A nanobody against Giardia Sentrin, variant by variant

The starting design was a nanobody (VHH) modelled with its CDR3 loop lying along a strand of Sentrin from Giardia intestinalis. Every structure and binding effect described here was computed rather than measured.

Target sequence: MDDEGDVPPIERKPEAEVKPEQAQKIMIKVSDEHENAICFKVKMTTALSKVFDAYCSKNSLQRGDVRFYFNGARVSDTATPKSLDMAENDIIEVMRNQIGGH

Starting design: EVQLLESGGGEVQPGGSLRLSCAASGFTISSYDQSWYRQAPGKQREWVSTIYKDGTTLYAESVKGRFTISRDNAKNTLYLQMSSLRAEDTAVYYCATYVPLSDDDVSEVLIYWGQGTLVTVKP

In silico complex, binder last:
Amino acid sequence: MDDEGDVPPIERKPEAEVKPEQAQKIMIKVSDEHENAICFKVKMTTALSKVFDAYCSKNSLQRGDVRFYFNGARVSDTATPKSLDMAENDIIEVMRNQIGGH
Amino acid sequence: EVQLLESGGGEVQPGGSLRLSCAASGFTISSYDQSWYRQAPGKQREWVSTIYKDGTTLYAESVKGRFTISRDNAKNTLYLQMSSLRAEDTAVYYCATYVPLSDDDVSEVLIYWGQGTLVTVKP
Repeated sequence: MDDEGDVPPIERKPEAEVKPEQAQKIMIKVSDEHENAICFKVKMTTALSKVFDAYCSKNSLQRGDVRFYFNGARVSDTATPKSLDMAENDIIEVMRNQIGGH
Repeated sequence: EVQLLESGGGEVQPGGSLRLSCAASGFTISSYDQSWYRQAPGKQREWVSTIYKDGTTLYAESVKGRFTISRDNAKNTLYLQMSSLRAEDTAVYYCATYVPLSDDDVSEVLIYWGQGTLVTVKP
């Protein structure tokens, strides 16, 4: 019955007086299948749709022409880095729609 | 001119400890976020840890509980204290600073890298 060596638990935040979650940002990458990647700093509580809008604007894409995926699952417009349990340097993949071809 | 220079790498036994330093010049490290990355031979560069300008820290699961990121603002230097080192920690370690292009909730980021310092964990 000795010390269990500090298994870091599920990284639930201590309910302590830590800074509001919107003050914390992580860097994530948004990358397509052609290795065109952009790095973004994003607050943990900010909807990823804002990242997708920025990506599309930078690449002159319409939002309806692409889909965004994390770990193989399509990312909803209301998802946040926090809700997806994203970590620093995680990658969101962009896939173009076949019907949009440009 | 923004410069980052890593030092403190070397050879160490398994279970040993090392402290890496990243001396910054041309900017004030407390004004930006910094990270450590590492790249083992034949592998992609891997994120290790981040310290935000407000002092909050995050760690990759593979190093949590063993590595500690910190800064000394008076010396304008970033540190990585590594403990309980394992063979898989062998890599070239790089420090990085992130410069956001805006203050918005979402911002494109430019990354400035140091040249790296080699850590080898061997019996």

Residues are numbered sequentially along each chain, not by an antibody convention. Binder residues D105, S107 and V109 made backbone hydrogen bonds with target K43, K41 and C39, respectively, while binder D33, D105 and E108 formed salt bridges with target K41, K43 and K58. The binder's V106 nestled against target F40, K50 and V51, where strand meets helix, and its Y98 and I111 rested on target M27. In CDR2, Y52 lay against target Q24 and K25, and framework residues Y37 and W47 met the target loop bearing E88 and N89.

Each variant carried replacements in the binder and was compared with the running best, initially this design.

1. The predicted effect of D33Y, D54Y and D105Q on binding was strongly negative. D33 in CDR1 and D105 in CDR3 had paired with target K41 and K43, whereas D54 in CDR2 had no steady partner. The variant could not be placed reliably. Removing acids from opposite a lysine-rich surface was a plausible cause, though no single replacement could be blamed.

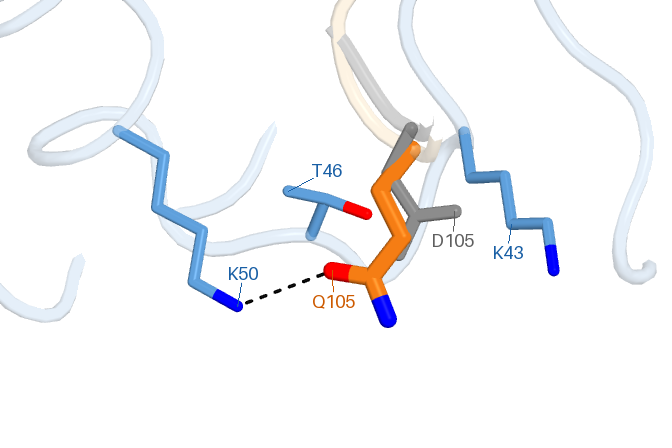
D105Q is shown near target K43, T46 and K50, with the old side chain gray, the new one orange and target residues blue. These views use one predicted model apiece and draw its polar contacts as dashes; the description keeps to bonds found in a majority of the models.

2. The S35Y and Y52S variant looked like a step backward in the predictions. Binder Y52 had leaned on target Q24 and K25 and hydrogen-bonded to E88 and the K25 backbone, while S35 in CDR1 only grazed target E88. No dependable pose emerged, so lost packing at 52 and crowding at 35 both remained possible.

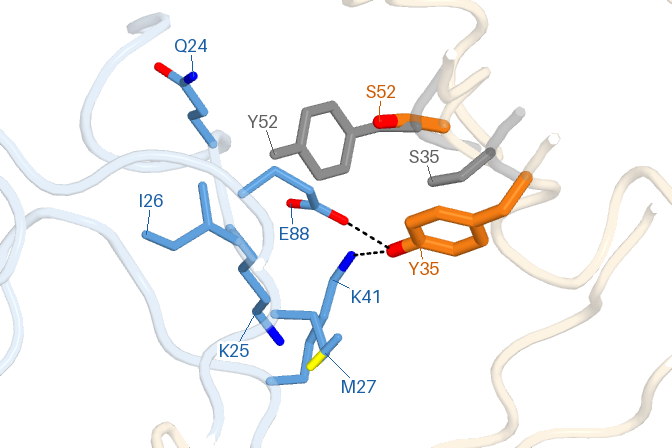
Y52S and S35Y are shown with target Q24, K25, M27 and E88.

3. With Y52F and D103N, the binder was predicted to be on par with the running best, which was kept. F52 still rested on target Q24 but lost the tyrosine's hydrogen bonds and its packing against K25. In CDR3, N103 brushed target K25 as the aspartate had. The tyrosine hydroxyl therefore seemed to contribute little.

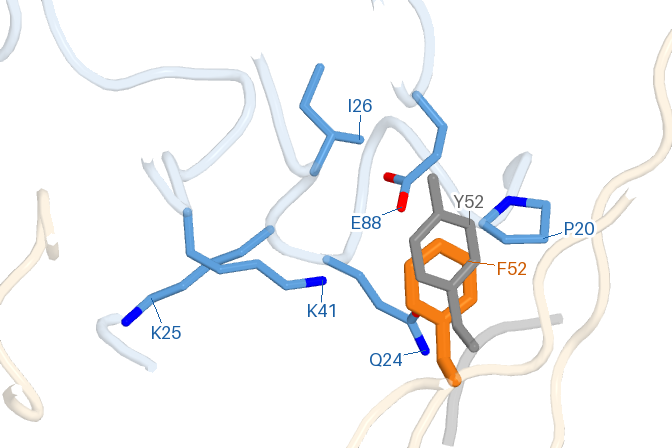
Y52F is shown beside target Q24, K25 and E88.

4. For D33E and D105Y, the model indicated severely impaired binding. Both aspartates had formed salt bridges, with target K41 and K43 respectively, and the new arrangement was uncertain. Glutamate keeps the charge but extends its reach, while tyrosine trades it for bulk. Either could have upset the pairing.

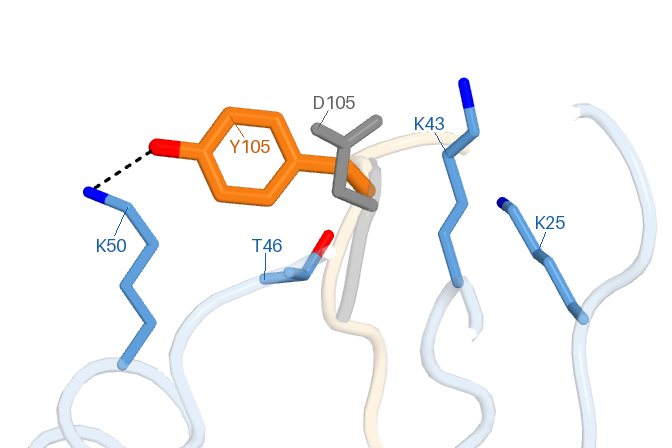
D105Y is shown near target K43, T46 and K50.

5. D104R, S107G and V109S greatly weakened predicted affinity. The original CDR3 residues had bonded through their backbones to target K25, K41 and C39, and V109 also lay against target F40 and K41. No trustworthy pose was found. Serine may have sacrificed hydrophobic packing, glycine may have loosened the paired strand, and arginine may have repelled the target's lysines.

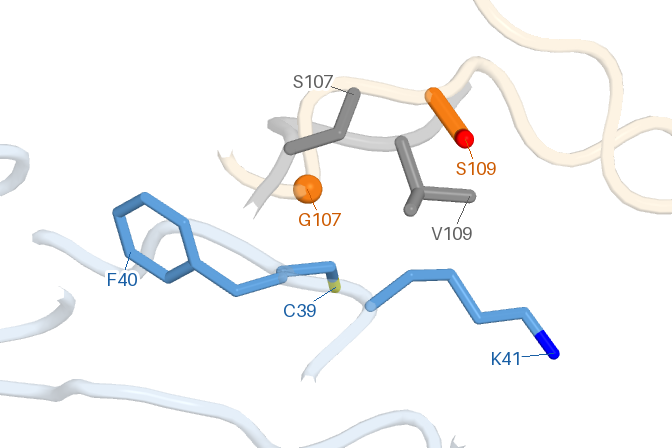
V109S and S107G are laid onto the earlier design's pose beside target C39, F40 and K41.

6. Modelled engagement of the target by the Y98D, D105W and I111F variant waned sharply. In CDR3, Y98 had covered target M27 and K41, I111 had touched M27, and D105 had paired with target K43. The new contacts were unresolved, but a charge beside the methionine and a lost salt bridge were reasonable suspects.

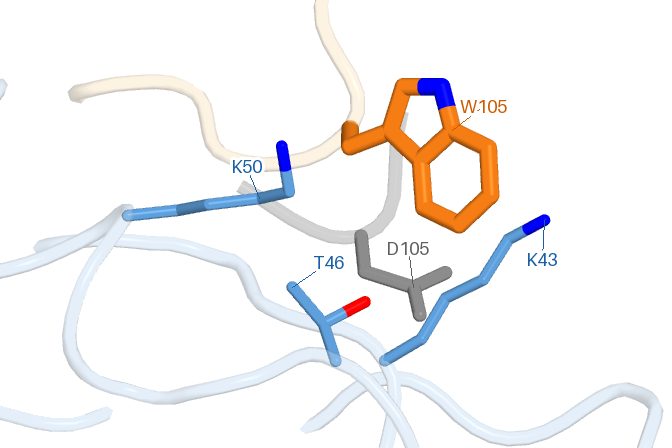
D105W is shown with target K43, T46 and K50.

7. The computed effect of D104Y, S107F and V109I was strongly negative. Each replacement enlarged a residue whose backbone had bonded to the target, at K25, K41 and C39 respectively. The variant had no clear placement, and one possible reading was that this closely paired stretch lacked room for the added bulk.

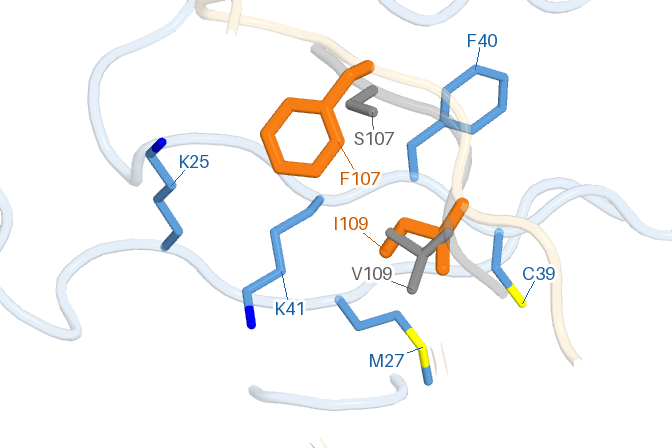
V109I and S107F are shown along target C39, F40 and K41.

8. D103Q with V109Q looked like a large step backward in the model. Binder D103 had scarcely reached target K25, whereas V109 had sat against F40 and K41. A longer, polar side chain at 109 seemed the likelier problem, although there was no reliable structure to confirm it.

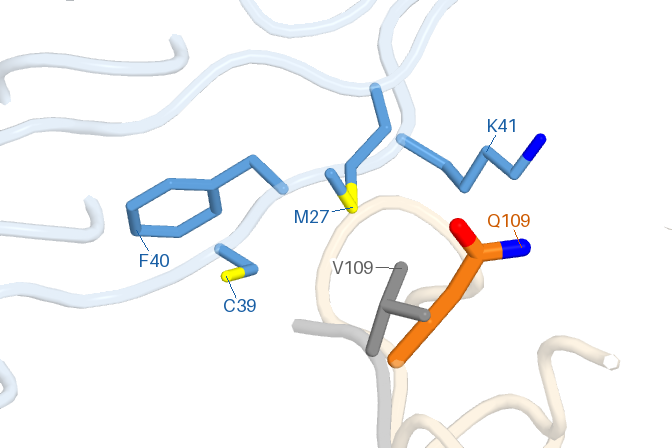
V109Q is laid onto the earlier design's pose near target M27, C39, F40 and K41.

9. D33Q and E108Y gave what was expected to be a far poorer binder than the running best. D33 had paired with target K41, and E108 had lain across target I38 to reach K58 in the helix. The pose became uncertain. Neither new side chain can form a salt bridge, which probably mattered on so basic a surface.

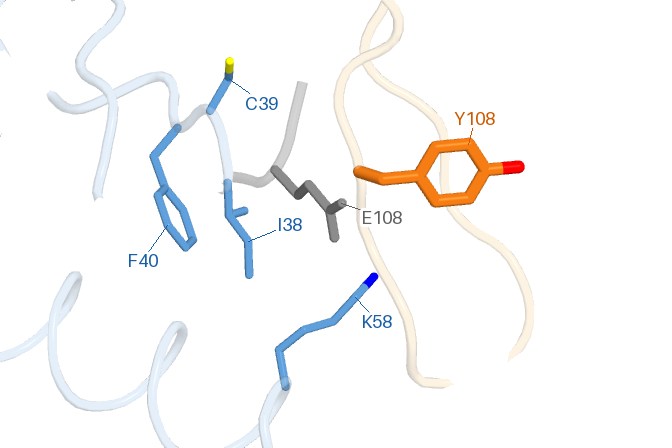
E108Y is laid onto the earlier design's pose beside target I38, F40 and K58.

10. Model output for D104Q and S107L pointed to greatly impaired binding. The original residues had bonded to target K25 and K41 through backbone atoms, which the replacements also possess. With no credible pose for the variant, those contacts did not explain the loss.

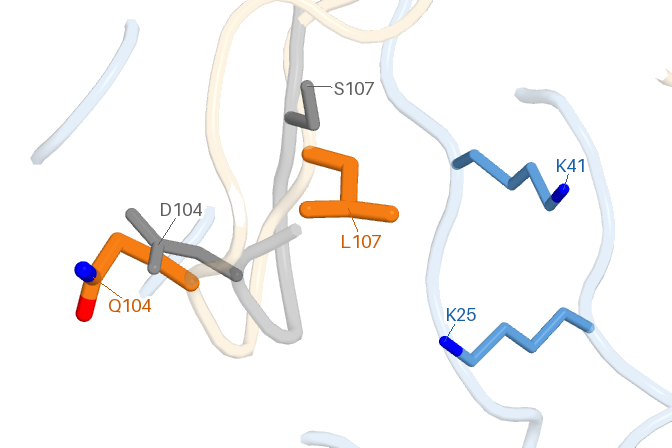
S107L and D104Q are shown with target K25 and K41.

11. T50R with S107E weakened the predicted affinity. T50 in CDR2 had just reached target E88, and binder S107 had paired with the K41 backbone. Both new charges looked complementary on paper, yet no settled pose resulted. The longer side chains may have fitted too poorly to benefit.

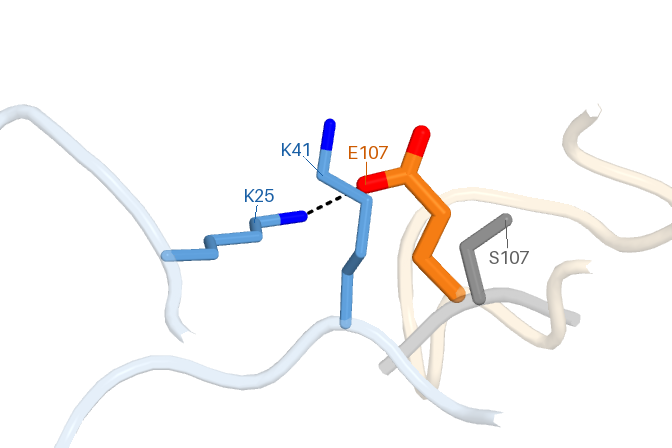
S107E is shown near target K25 and K41.

12. Predicted engagement by the D33E, D54Y and E108W variant waned. Binder D54 had no regular contact to lose, but D33 and E108 had bridged to target K41 and K58. Although the new geometry was unclear, tryptophan could not have kept the bridge to K58, which may account for part of the decline.

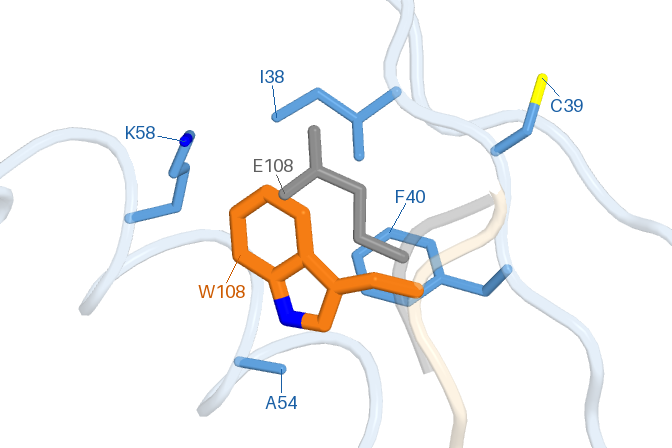
E108W is shown with target I38, F40, A54 and K58.

13. The predicted effect of Y52M, P100A and D104G was positive, and this variant became the running best. M52 gave up the tyrosine's hydrogen bonds and only skimmed target K25. In CDR3, A100 had no steady contact, like the proline before it, and G104 kept the backbone bond to target K25. Elsewhere, binder L58 gained packing against target E88, while binder Y98 and I111 lost theirs against K41 and M27, respectively. These contacts did not readily explain the gain, though a more flexible CDR3 may have settled more comfortably.

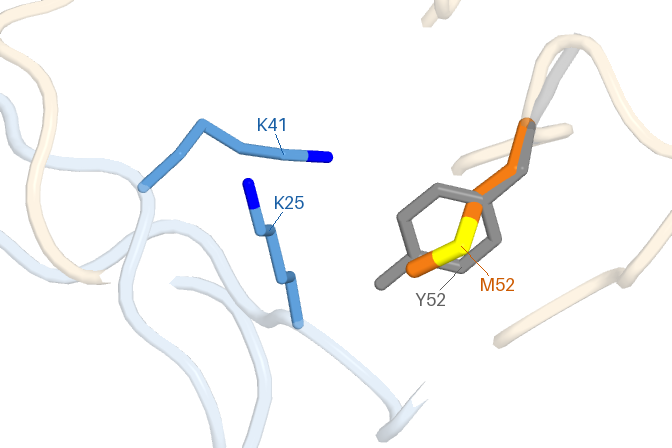
Y52M is shown near target K25 and K41, with the old binder laid onto the new pose.

14. S31D with Y98L looked like a large improvement in the predictions, and both were carried into the running best. Position 31 in CDR1 had no steady contact before or after, and L98 rested on target M27 as the tyrosine had. Binder D105, E108 and I111 lost packing against target T46, F40 and C39, respectively, so added contacts were not the explanation. Leucine may have fitted the methionine better, or the extra acid may have attracted the basic target from a distance.

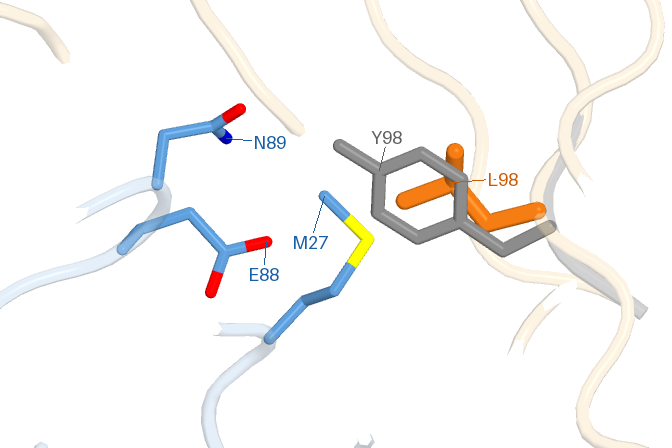
Y98L is shown with target M27, E88 and N89.

15. With L58A, D105T and E108A, the binder was predicted to be far poorer than the running best. L58 in CDR2 had rested on target E88, D105 had by now paired with target K50, and E108 had contacted target I38 and K58. No firm pose was obtained. Stripping away salt bridges and packing together probably left too little to hold the binder in place.

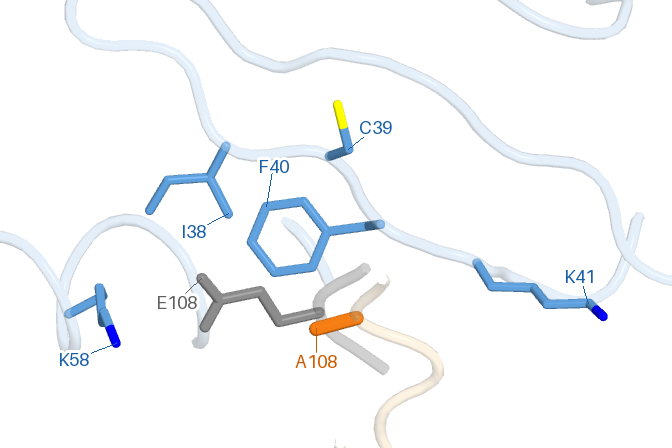
E108A is laid onto the earlier design's pose near target I38, F40 and K58.

16. For D33Y, T50R and V106I, the model reported severely impaired binding. Binder D33 had bridged to target K41, T50 had grazed E88, and V106 had fitted against target F40, K50 and V51. The variant's placement was unreliable. The lost charge could have been responsible, as could crowding at either of the other positions.

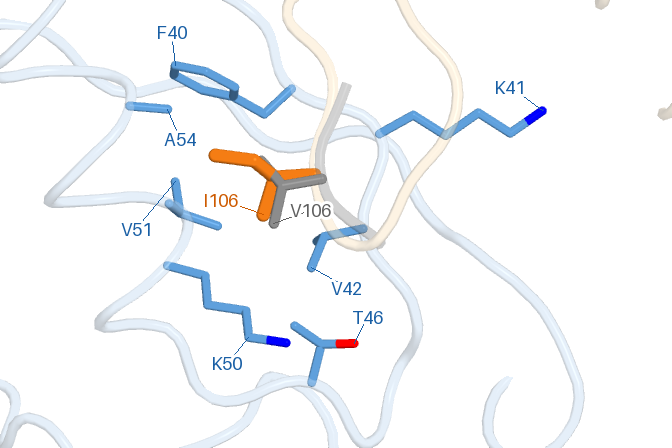
V106I is laid onto the earlier design's pose among target F40, K50 and V51.

17. T50Y, M52E and S107W sharply weakened computed affinity. Binder T50 had lightly touched target E88, M52 had skimmed Q24 and K25, and S107 had bonded to the K41 backbone. New contacts could not be assigned. Tryptophan may have obstructed the strand pairing, although the CDR2 replacements could also have contributed.

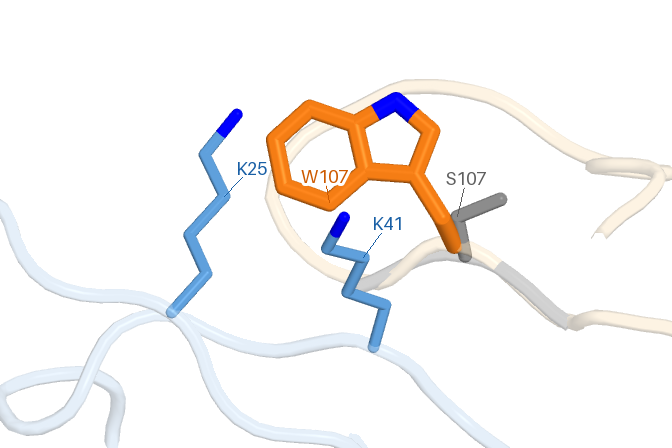
S107W is shown beside target K25 and K41.

18. Modelled engagement by the D33Y, V106W and I111M variant fell steeply. The replacements removed the acid facing target K41, put a large ring where valine had met target F40, K50 and V51, and altered a side chain resting on target M27. In the absence of a convincing pose, lost charge pairing and overfilling at 106 were the most natural inferences.

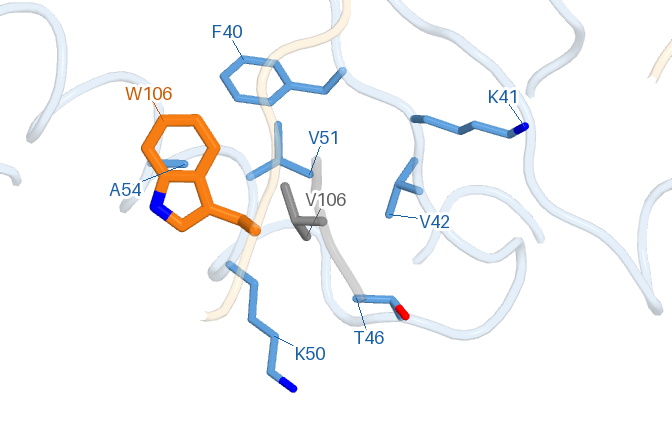
V106W is laid onto the earlier design's pose among target F40, V42, K50 and V51.

19. The predicted effect of T50D, S107R and V109I was strongly negative. The backbone bonds to target K41 and C39 survived, and I109 kept the valine's packing against target M27, C39, F40 and K41. Binder V106 even gained contact with target V42, and E108 with target F40 and K58. However, binder D50 sat close to the target's acidic E88, and R107 close to its basic K25. Repulsion between like charges probably outweighed the added packing.

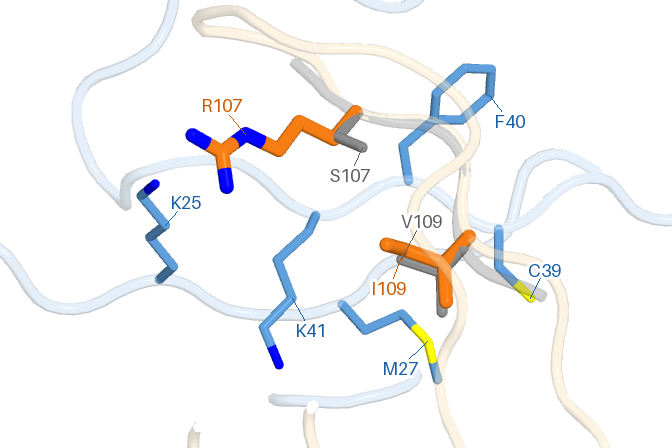
V109I and S107R are shown with target K25, M27, C39, F40 and K41.

The best design overall was variant 14, which carried S31D, Y52M, Y98L, P100A and D104G. It was predicted to bind far better than the start, and its interface was modelled with confidence.

Final design: EVQLLESGGGEVQPGGSLRLSCAASGFTISDYDQSWYRQAPGKQREWVSTIMKDGTTLYAESVKGRFTISRDNAKNTLYLQMSSLRAEDTAVYYCATLVALSDGDVSEVLIYWGQGTLVTVKP

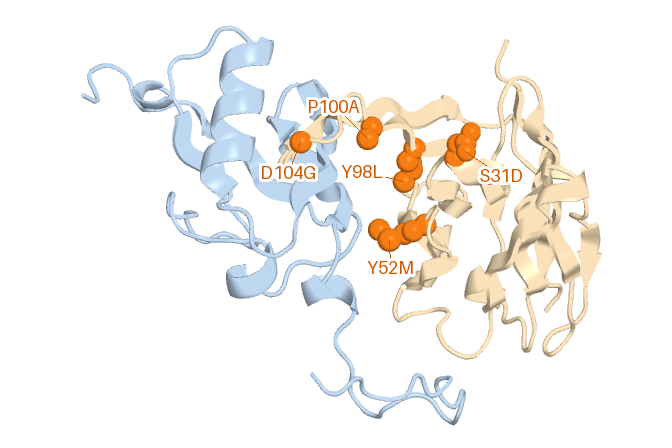
The whole final complex is shown with the target pale blue, the binder pale orange and the side chains that differ from the start as orange spheres.

The predictions favored a binder that paired its CDR3 backbone with the target strand at C39 and K41 and offered acids to the surrounding lysines. In the final design, binder D33, D105 and E108 met target K41, K50 and K58. Modest hydrophobic side chains supplied much of the packing, with valines at binder 106 and 109 around target F40, and L98 and I111 on target M27. Binder Y37, W47 and L58 covered the target's E88 and N89 loop, although the two aromatic residues were never varied.

The predictions also favored keeping a small serine at binder 107 and threonine at 50. They accommodated glycine at 104 and did not require hydrogen bonds from 52. They disfavored variants that disturbed the salt-bridging acids, added bulk at 106 or 107, made 109 polar, or brought like charges near target K25 and E88. Because every variant combined replacements, these preferences were inferred from the pattern across the series, and none was established for one residue alone.